Designing a minibinder for a pyridoxamine 5'-phosphate oxidase family protein

The starting design is a helical minibinder of 64 residues that rests mainly by its second helix against the target, a pyridoxamine 5'-phosphate oxidase family protein from Actinomycetota.

Target sequence: MSIQIALEDLVELAPEYGPSAYAVVGTDAGPPRITHSPVTFTPHGELVVDIGRSSHRALAERPALALLWPATNEQSMSLIVDCEVVGSLDLDDGGEVRLRPTGAVRHRPA

Starting design: SYVEEARALYAELKEMPDFSGLSSQEKLEFAAMYFYLAKKAKELGVSDEEIAAMKELMERIRAN

The predicted pose of the binder on its target:
């Protein structure tokens, strides 16, 4: 079951799950890259994660990723935020990536 | 400055007849500015009155 979340609610909602999320970065042919990262909001509503160079290289091809905050108990819902990359990538060193949220849902397993 | 930018955005949004034309990203931007200013109000020299006004506007926008 998924419930759509207004993007303007994210600044208040995401911290309730905790300071970190799983960044899920798609790849061309293999399984996605998944990295547990601190997530911060900029004062302008962008998100910042810190991920490795292999993720940066994948994002250079497909500049979108998902952030997953897992449910905190069996009766709560996970938070999933779809994002697009804004700003520069560092293909050699990795590091911080700035993200613009484009959609958000809360999800509970059936 | 960031505070001047936030005050300008508040003034612009305050004058809008309704908020149906705002994108989700625009609403998110104002919410992020409000929470940042509310957290840093003393440090940035933003009065309690300004914070309360921004909060009320944010709530009106979210209800729309």
């Amino acid at each position: 079951m998924s419930i759509q979340i207004a993007l303007e609610d994210l600044v208040e909602l995401a911290p309730e799950y905790g300071p970190s999320a799983y960044a899920v970065v798609g790849t061309d042919a293999g399984p996605p890259r998944i990295t547990h990262s601190p997530v911060t909001f900029t004062p302008h509503g962008e998100l910042v994660v810190d991920i490795g160079r292999s993720s940066h290289r994948a994002l250079a091809e497909r500049p979108a990723l998902a952030l997953l905050w897992p449910a905190t108990n069996e009766q709560s819902m996970s938070l999933i935020v779809d994002c697009e990359v804004v700003g520069s990538l560092d293909l050699d060193d990795g590091g911080e990536v700035r993200l613009r949220p484009t959609g958000a849902v809360r999800h509970r397993p059936a | 400055s960031y505070v001047e930018e936030a005050r300008a955005l508040y003034a612009e949004l305050k004058e809008m007849p309704d908020f149906s034309g705002l994108s989700s990203q625009e609403k998110l931007e104002f919410a992020a500015m409000y929470f940042y200013l509310a957290k840093k109000a003393k440090e940035l020299g933003v009065s309690d009155e300004e914070i309360a006004a921004m909060k009320e506007l944010m709530e009106r926008i979210r209800a729309n």

On the binder's helix 2, L28 nestles among target L7, E8, G45 and P101, while Q25 hydrogen-bonds to the backbone of target P101. Binder S24, K27 and F35 lie along the target helix spanning L7 to E12. Binder Y2, E29 and Y36 meet the target's P43–H44 loop, and R62 on helix 3 forms salt bridges with target D9 and E12.

All structures and outcomes here are computed predictions, plausible but untested by experiment. Each round modifies the template, meaning the best design so far, and residues belong to the binder unless marked as the target's.

Round 1. What happens to binding when the binder carries A31->V and F35->W? Binding probably improves, and both replacements enter the template. On helix 2, W35 keeps the phenylalanine's contacts with target V11 and E12 and adds a hydrogen bond to E12, something tryptophan's ring NH makes possible. V31 brushes target V11 as well as E8, and Q25 gains contact with target L7. The hydrogen bond may help, but the two replacements cannot be credited separately.

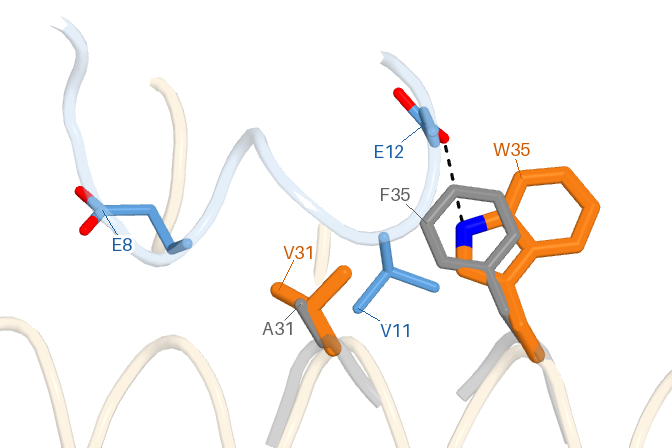
F35->W and A31->V beside target E8, V11 and E12, with old side chains gray, new ones orange and target residues blue. These views use one predicted model apiece and draw its polar contacts as dashes; a bond that most other predictions lack is treated as absent in the text.

Round 2. How do A11->D, S24->R and V31->A alter the way the binder recognises the target? Predicted recognition worsens sharply, and the template stands. The variant has no reliable placement on the target. In the template, A11 makes no steady contact, S24 rests against target L7, and V31 grazes target E8 and V11. A bulky arginine at 24 may crowd the interface, though the other replacements could contribute.

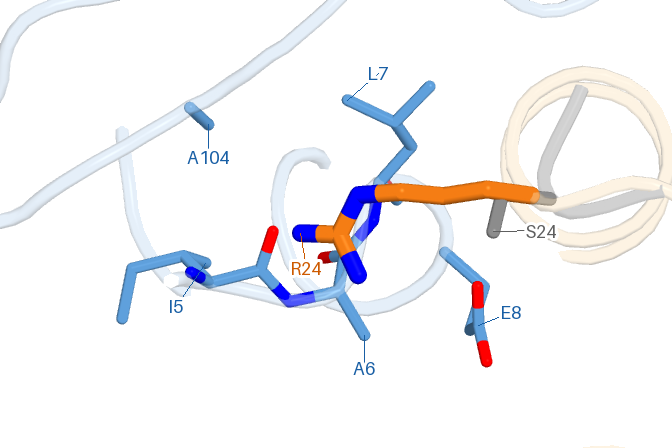
S24->R laid onto the template's pose, near target A6, L7, E8 and A104.

Round 3. Does R62->K do anything to binding at all? Yes, it is predicted to strengthen it, and K62 is carried forward. Both arginine and lysine reach from helix 3 to form salt bridges with target D9 and E12. Positive charge suits this acidic pair, but the unchanged contacts do not explain the preference for lysine.

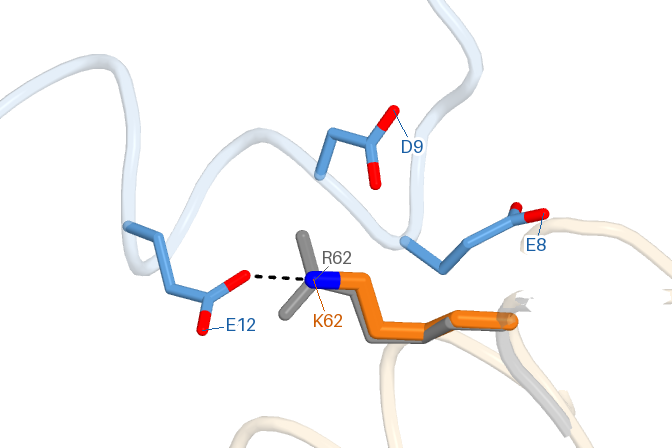
R62->K beside target E8, D9 and E12.

Round 4. Would the L28->G variant be preferred over the template for engaging the target? No, the template is expected to bind far better, and it stays. Leucine fills the space among target L7, E8, G45 and P101, whereas the glycine variant finds no dependable binding position. Removing the side chain probably leaves a gap, and glycine's flexibility may also loosen helix 2.

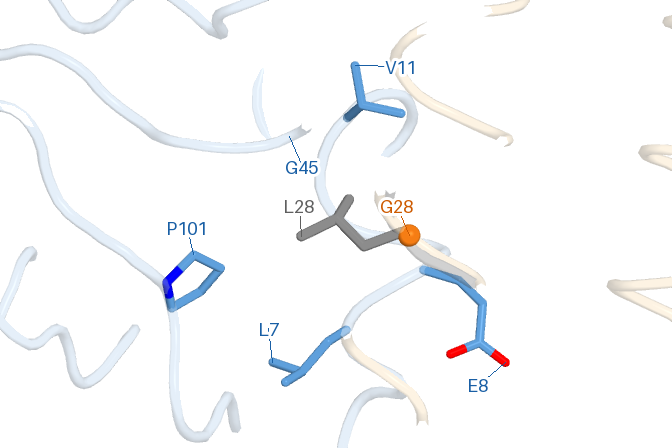
L28->G among target L7, E8, V11, G45 and P101.

Round 5. Is the P17->D variant a poorer binder than the template? No, it is predicted to be a better one, and it becomes the template. Neither residue at this loop position touches the target steadily, so the effect appears indirect. Elsewhere, E5 gains a hydrogen bond to target H44, S24 gains one to target E8, and M33 bonds backbone to backbone with target P43. Y2 loses its hydrogen bond to that proline, and E29 eases away from target H44. Replacing the rigid P17 may let the helices settle differently.

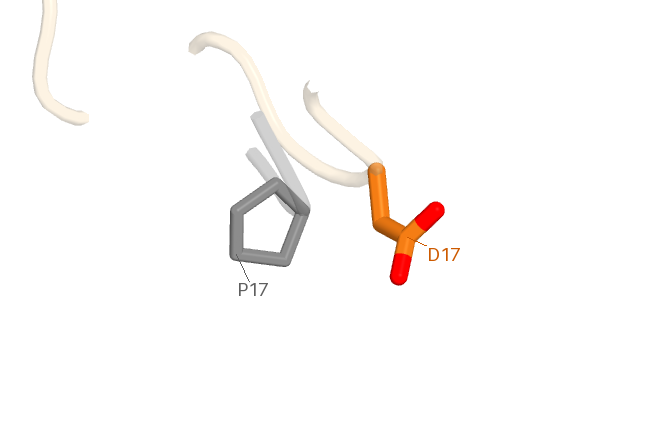
P17->D, with no target residue close enough to be drawn.

Round 6. What happens to binding when the binder carries E29->K? Binding probably deteriorates greatly, so the template keeps E29. The glutamate on helix 2 only skims target P43 and H44, while lysine presses against H44. Y2 regains its hydrogen bond to target P43, but M33 loses both its backbone bond and its packing there. The long, positive side chain may disturb the fit against this loop.

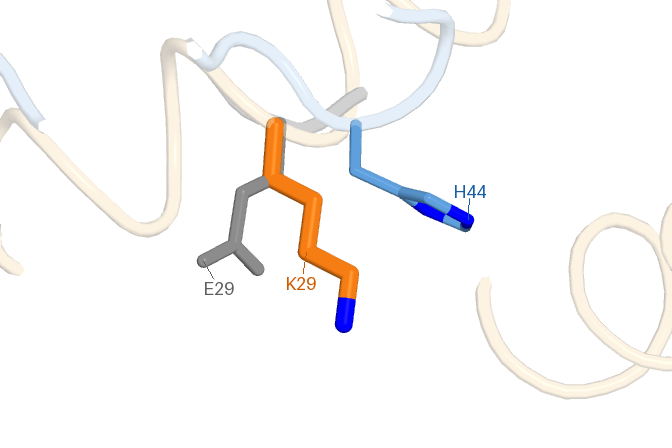
E29->K beside target H44.

Round 7. How do Y2->E, A32->K and Y36->H alter recognition of the target? Modelled recognition becomes much worse, and none is kept. No convincing complex emerges. In the template, both tyrosines lean on target P43, Y2 also meets target H44, and A32 lightly touches target V11 and T42 through G45. Lost tyrosine packing and a lysine forced into a tight space are both plausible causes.

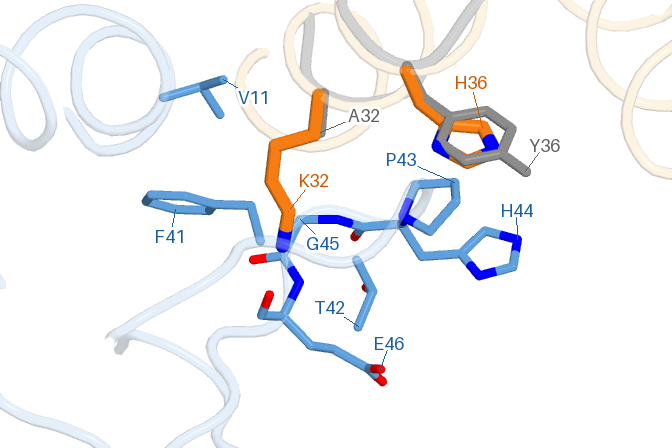
A32->K and Y36->H laid onto the template's pose, near target V11 and F41 through E46.

Round 8. Does E5->D do anything to binding at all? Yes, it is predicted to weaken it greatly, and E5 stays. Aspartate on helix 1 still touches target H44 but lacks the glutamate's hydrogen bond. E29 moves against that histidine, and M33 loses its packing on target P43. Since the charge is unchanged, the shorter reach is the likely problem.

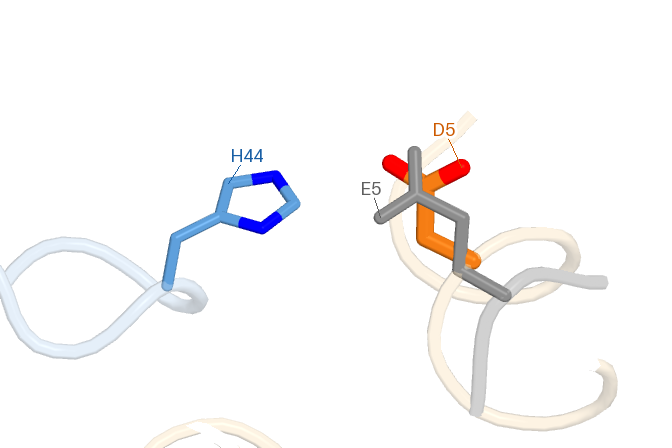
E5->D beside target H44.

Round 9. Would a variant with E5->L, E29->K and K62->R be preferred over the template? No, the template is computed to bind far better and is retained. The variant cannot be placed with confidence. Leucine's side chain cannot reproduce the hydrogen bond from E5 to target H44, and K29 is already unfavorable alone. The part played by replacing K62, the partner of target D9 and E12, cannot be separated here.

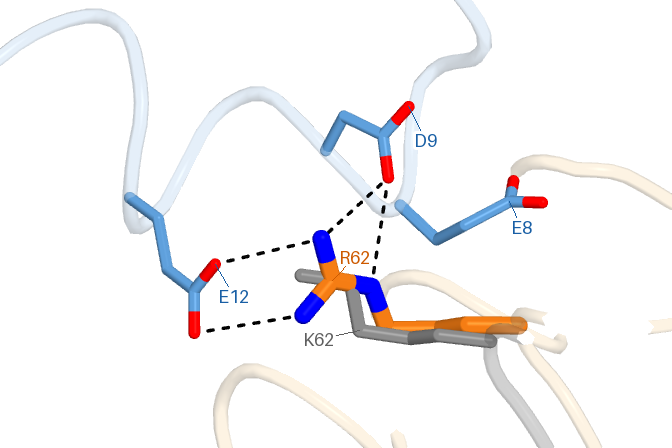
K62->R near target E8, D9 and E12.

Round 10. Is the E29->I variant a poorer binder than the template? Yes, it is predicted to be poorer, and it is set aside. Isoleucine sits against target H44, which glutamate only grazes, and M33 again loses its packing on target P43. As with lysine, closer contact at 29 seems to come at the cost of the neighboring fit.

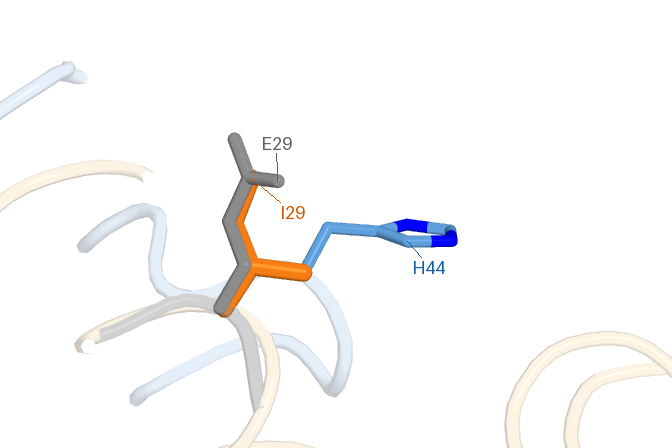
E29->I beside target H44.

Round 11. What happens to binding when the binder carries K62->R alone? Binding probably deteriorates severely, so K62 remains. Arginine preserves the salt bridges to target D9 and E12, but contacts shift at the target loop. E5 loses its hydrogen bond to target H44, and M33 loses its bond and packing with target P43, while Y2 and E29 recover their earlier contacts. Much of the round 5 arrangement is undone, suggesting that arginine seats the binder differently.

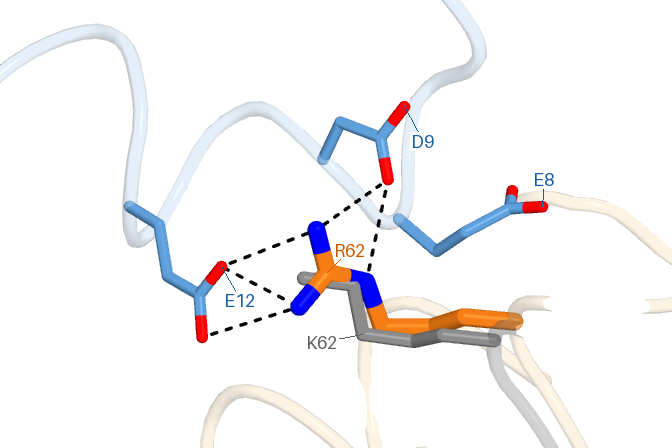
K62->R beside target E8, D9 and E12.

Round 12. How does A32->L alter the way the binder recognises the target? Predicted recognition worsens greatly, and the template is unchanged. Alanine on helix 2 lies lightly against target V11 and T42 through G45, whereas the leucine variant has no reliable docking position. Those light contacts probably mark a space with room for little more than a methyl group.

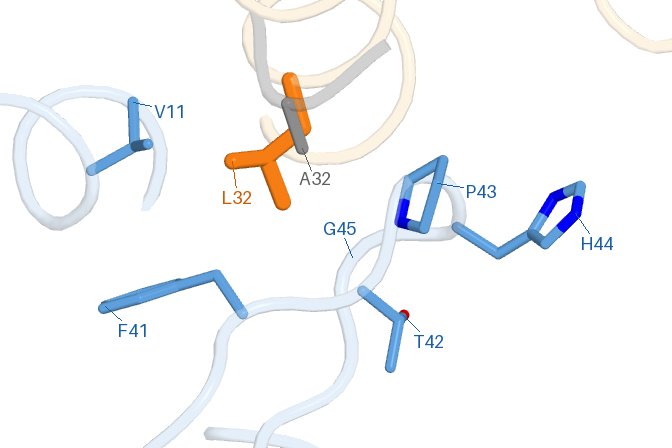
A32->L near target V11 and F41 through G45.

Round 13. Does L28->R do anything to binding at all? Yes, it is expected to weaken it severely, and L28 stays. Leucine's fit against target L7, E8, G45 and P101 gives way to an uncertain placement. Although target E8 offers an opposite charge, arginine is probably too long and polar for this site.

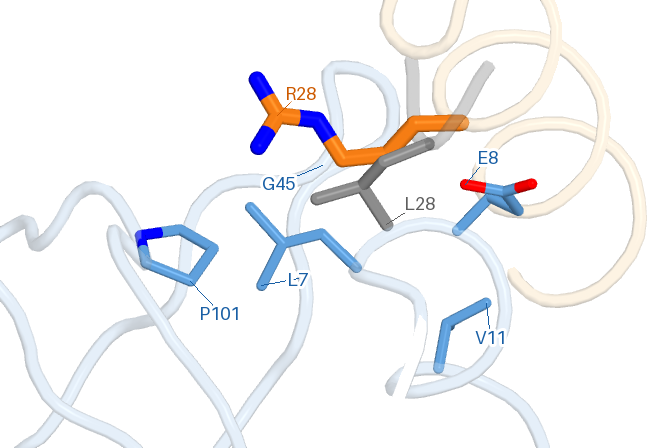
L28->R among target L7, E8, V11, G45 and P101.

Round 14. Would the L28->E variant be preferred for engaging the target? No, the template is predicted to bind much better and is kept. Again, no trustworthy complex forms. Glutamate would put a charge where leucine meets target L7 and P101, close to the like charge of target E8. Together with glycine and arginine, it points to a need for nonpolar packing here.

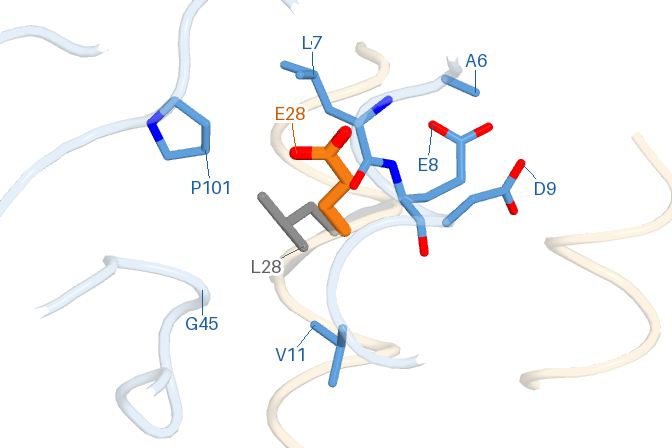
L28->E laid onto the template's pose, near target L7, E8, G45 and P101.

Round 15. Is a variant with Y2->W, L28->F and Y36->W a poorer binder than the template? Yes, it is modelled as far poorer and is dropped. Its position on the target is unresolved. All three replacements add bulk, two where the tyrosines meet target P43 and one in the leucine's niche. Shape may matter as much as hydrophobicity, though no single replacement can be blamed.

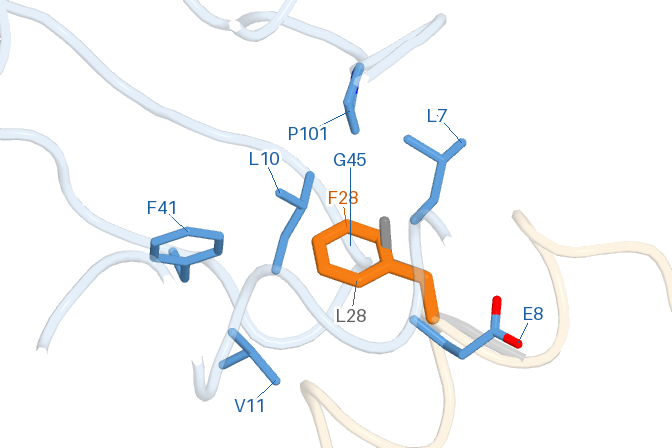
L28->F near target L7, L10, V11, F41 and P101.

Round 16. What happens to binding with K27->E, L28->G and K62->V? Binding probably deteriorates greatly, and the template stands. The variant lacks a dependable binding position. G28 is already damaging alone and may be explanation enough. In addition, E27 could repel target E8, which K27 rests against, and valine cannot form K62's salt bridges to target D9 and E12.

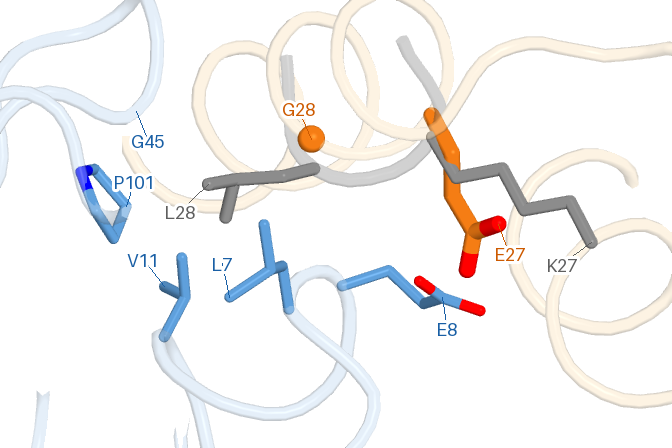
L28->G and K27->E laid onto the template's pose, near target L7, E8, V11 and P101.

Round 17. How do L13->Y, E29->A and M58->K alter recognition of the target? Predicted recognition improves, and all three join the template. On helix 3, K58 turns methionine's faint contact with target E12 into a salt bridge. A29 rests against target H44 while M33 keeps its hold on target P43, and position 13 has no steady contact before or after. L28 gains packing on target V11 and V31 on target V11 and E12, while W35 leaves target V11. The added charge and the smaller residue at 29 may both help, but neither is tested alone.

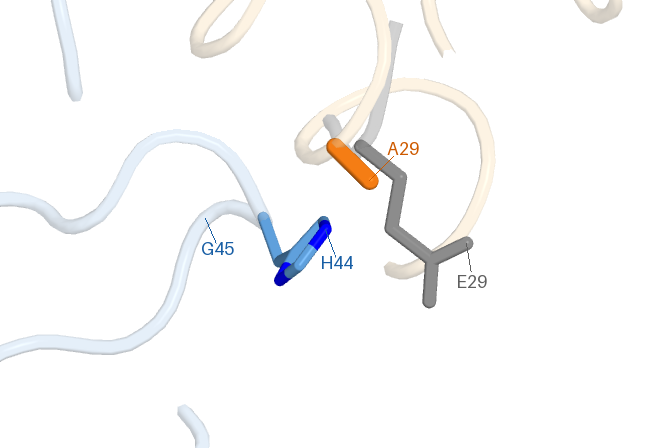
E29->A beside target H44 and G45.

Round 18. Do E5->Y, V31->R and M33->L do anything to binding at all? Yes, they are predicted to weaken it, and none is adopted. Y5 keeps a hydrogen bond to target H44 and packs against it. R31 trades valine's packing on target V11 and E12 for salt bridges to target D9 and E12, also touching target E8 and bonding to its backbone. However, L33 touches target P43 without the backbone bond, Y2 leaves target H44, and K62 loses target D9. The new contacts may merely displace useful ones.

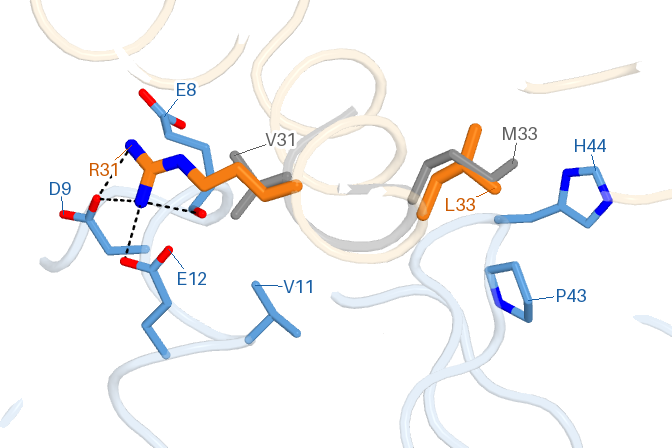
V31->R and M33->L near target E8, D9, E12, P43 and H44.

Round 19. Would the A11->E variant be preferred over the template? No, their predicted binding is about the same, so A11 stays. Neither alanine nor glutamate at this helix 1 position makes steady contact with the target, which probably explains why the added charge matters little.

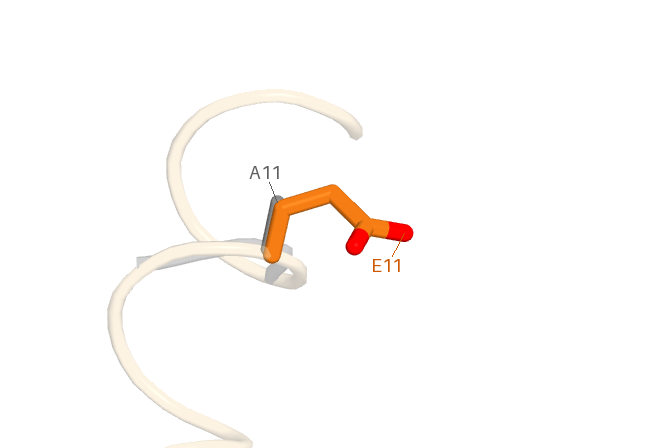
A11->E, with no target residue close enough to be drawn.

The best design overall comes from round 17 and is predicted to bind far better than the start. It carries L13->Y, P17->D, E29->A, A31->V, F35->W, M58->K and R62->K.

Final design: SYVEEARALYAEYKEMDDFSGLSSQEKLAFVAMYWYLAKKAKELGVSDEEIAAMKELKERIKAN

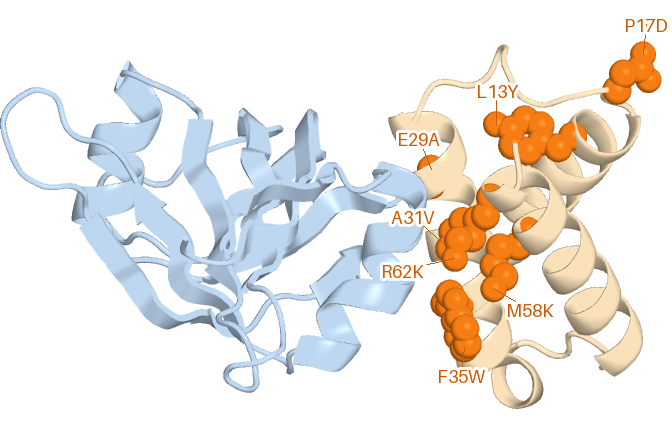
The whole final complex, with the target pale blue, the binder pale orange and side chains that differ from the start as orange spheres.

For this target, the predictions favor a closely fitted helix 2, with leucine at 28 against target L7, V11 and P101, a small alanine at 32, and Q25 bonding to the backbone of target P101. Along the target helix they favor nonpolar V31 together with hydrogen-bonding W35, and lysines facing the acidic residues: K27 by target E8, K58 by target E12, and K62 bridging target D9 and E12.

At the target's P43–H44 loop, the favored arrangement has a glutamate at 5 that reaches the histidine, tyrosines at 2 and 36, alanine at 29, and M33 holding the proline through packing and a backbone bond. Aspartate at 17 appears to support this from a distance. The predictions disfavor glycine or charge at 28, bulk at 32, lysine or isoleucine at 29, and even the conservative choices of aspartate at 5 and arginine at 62.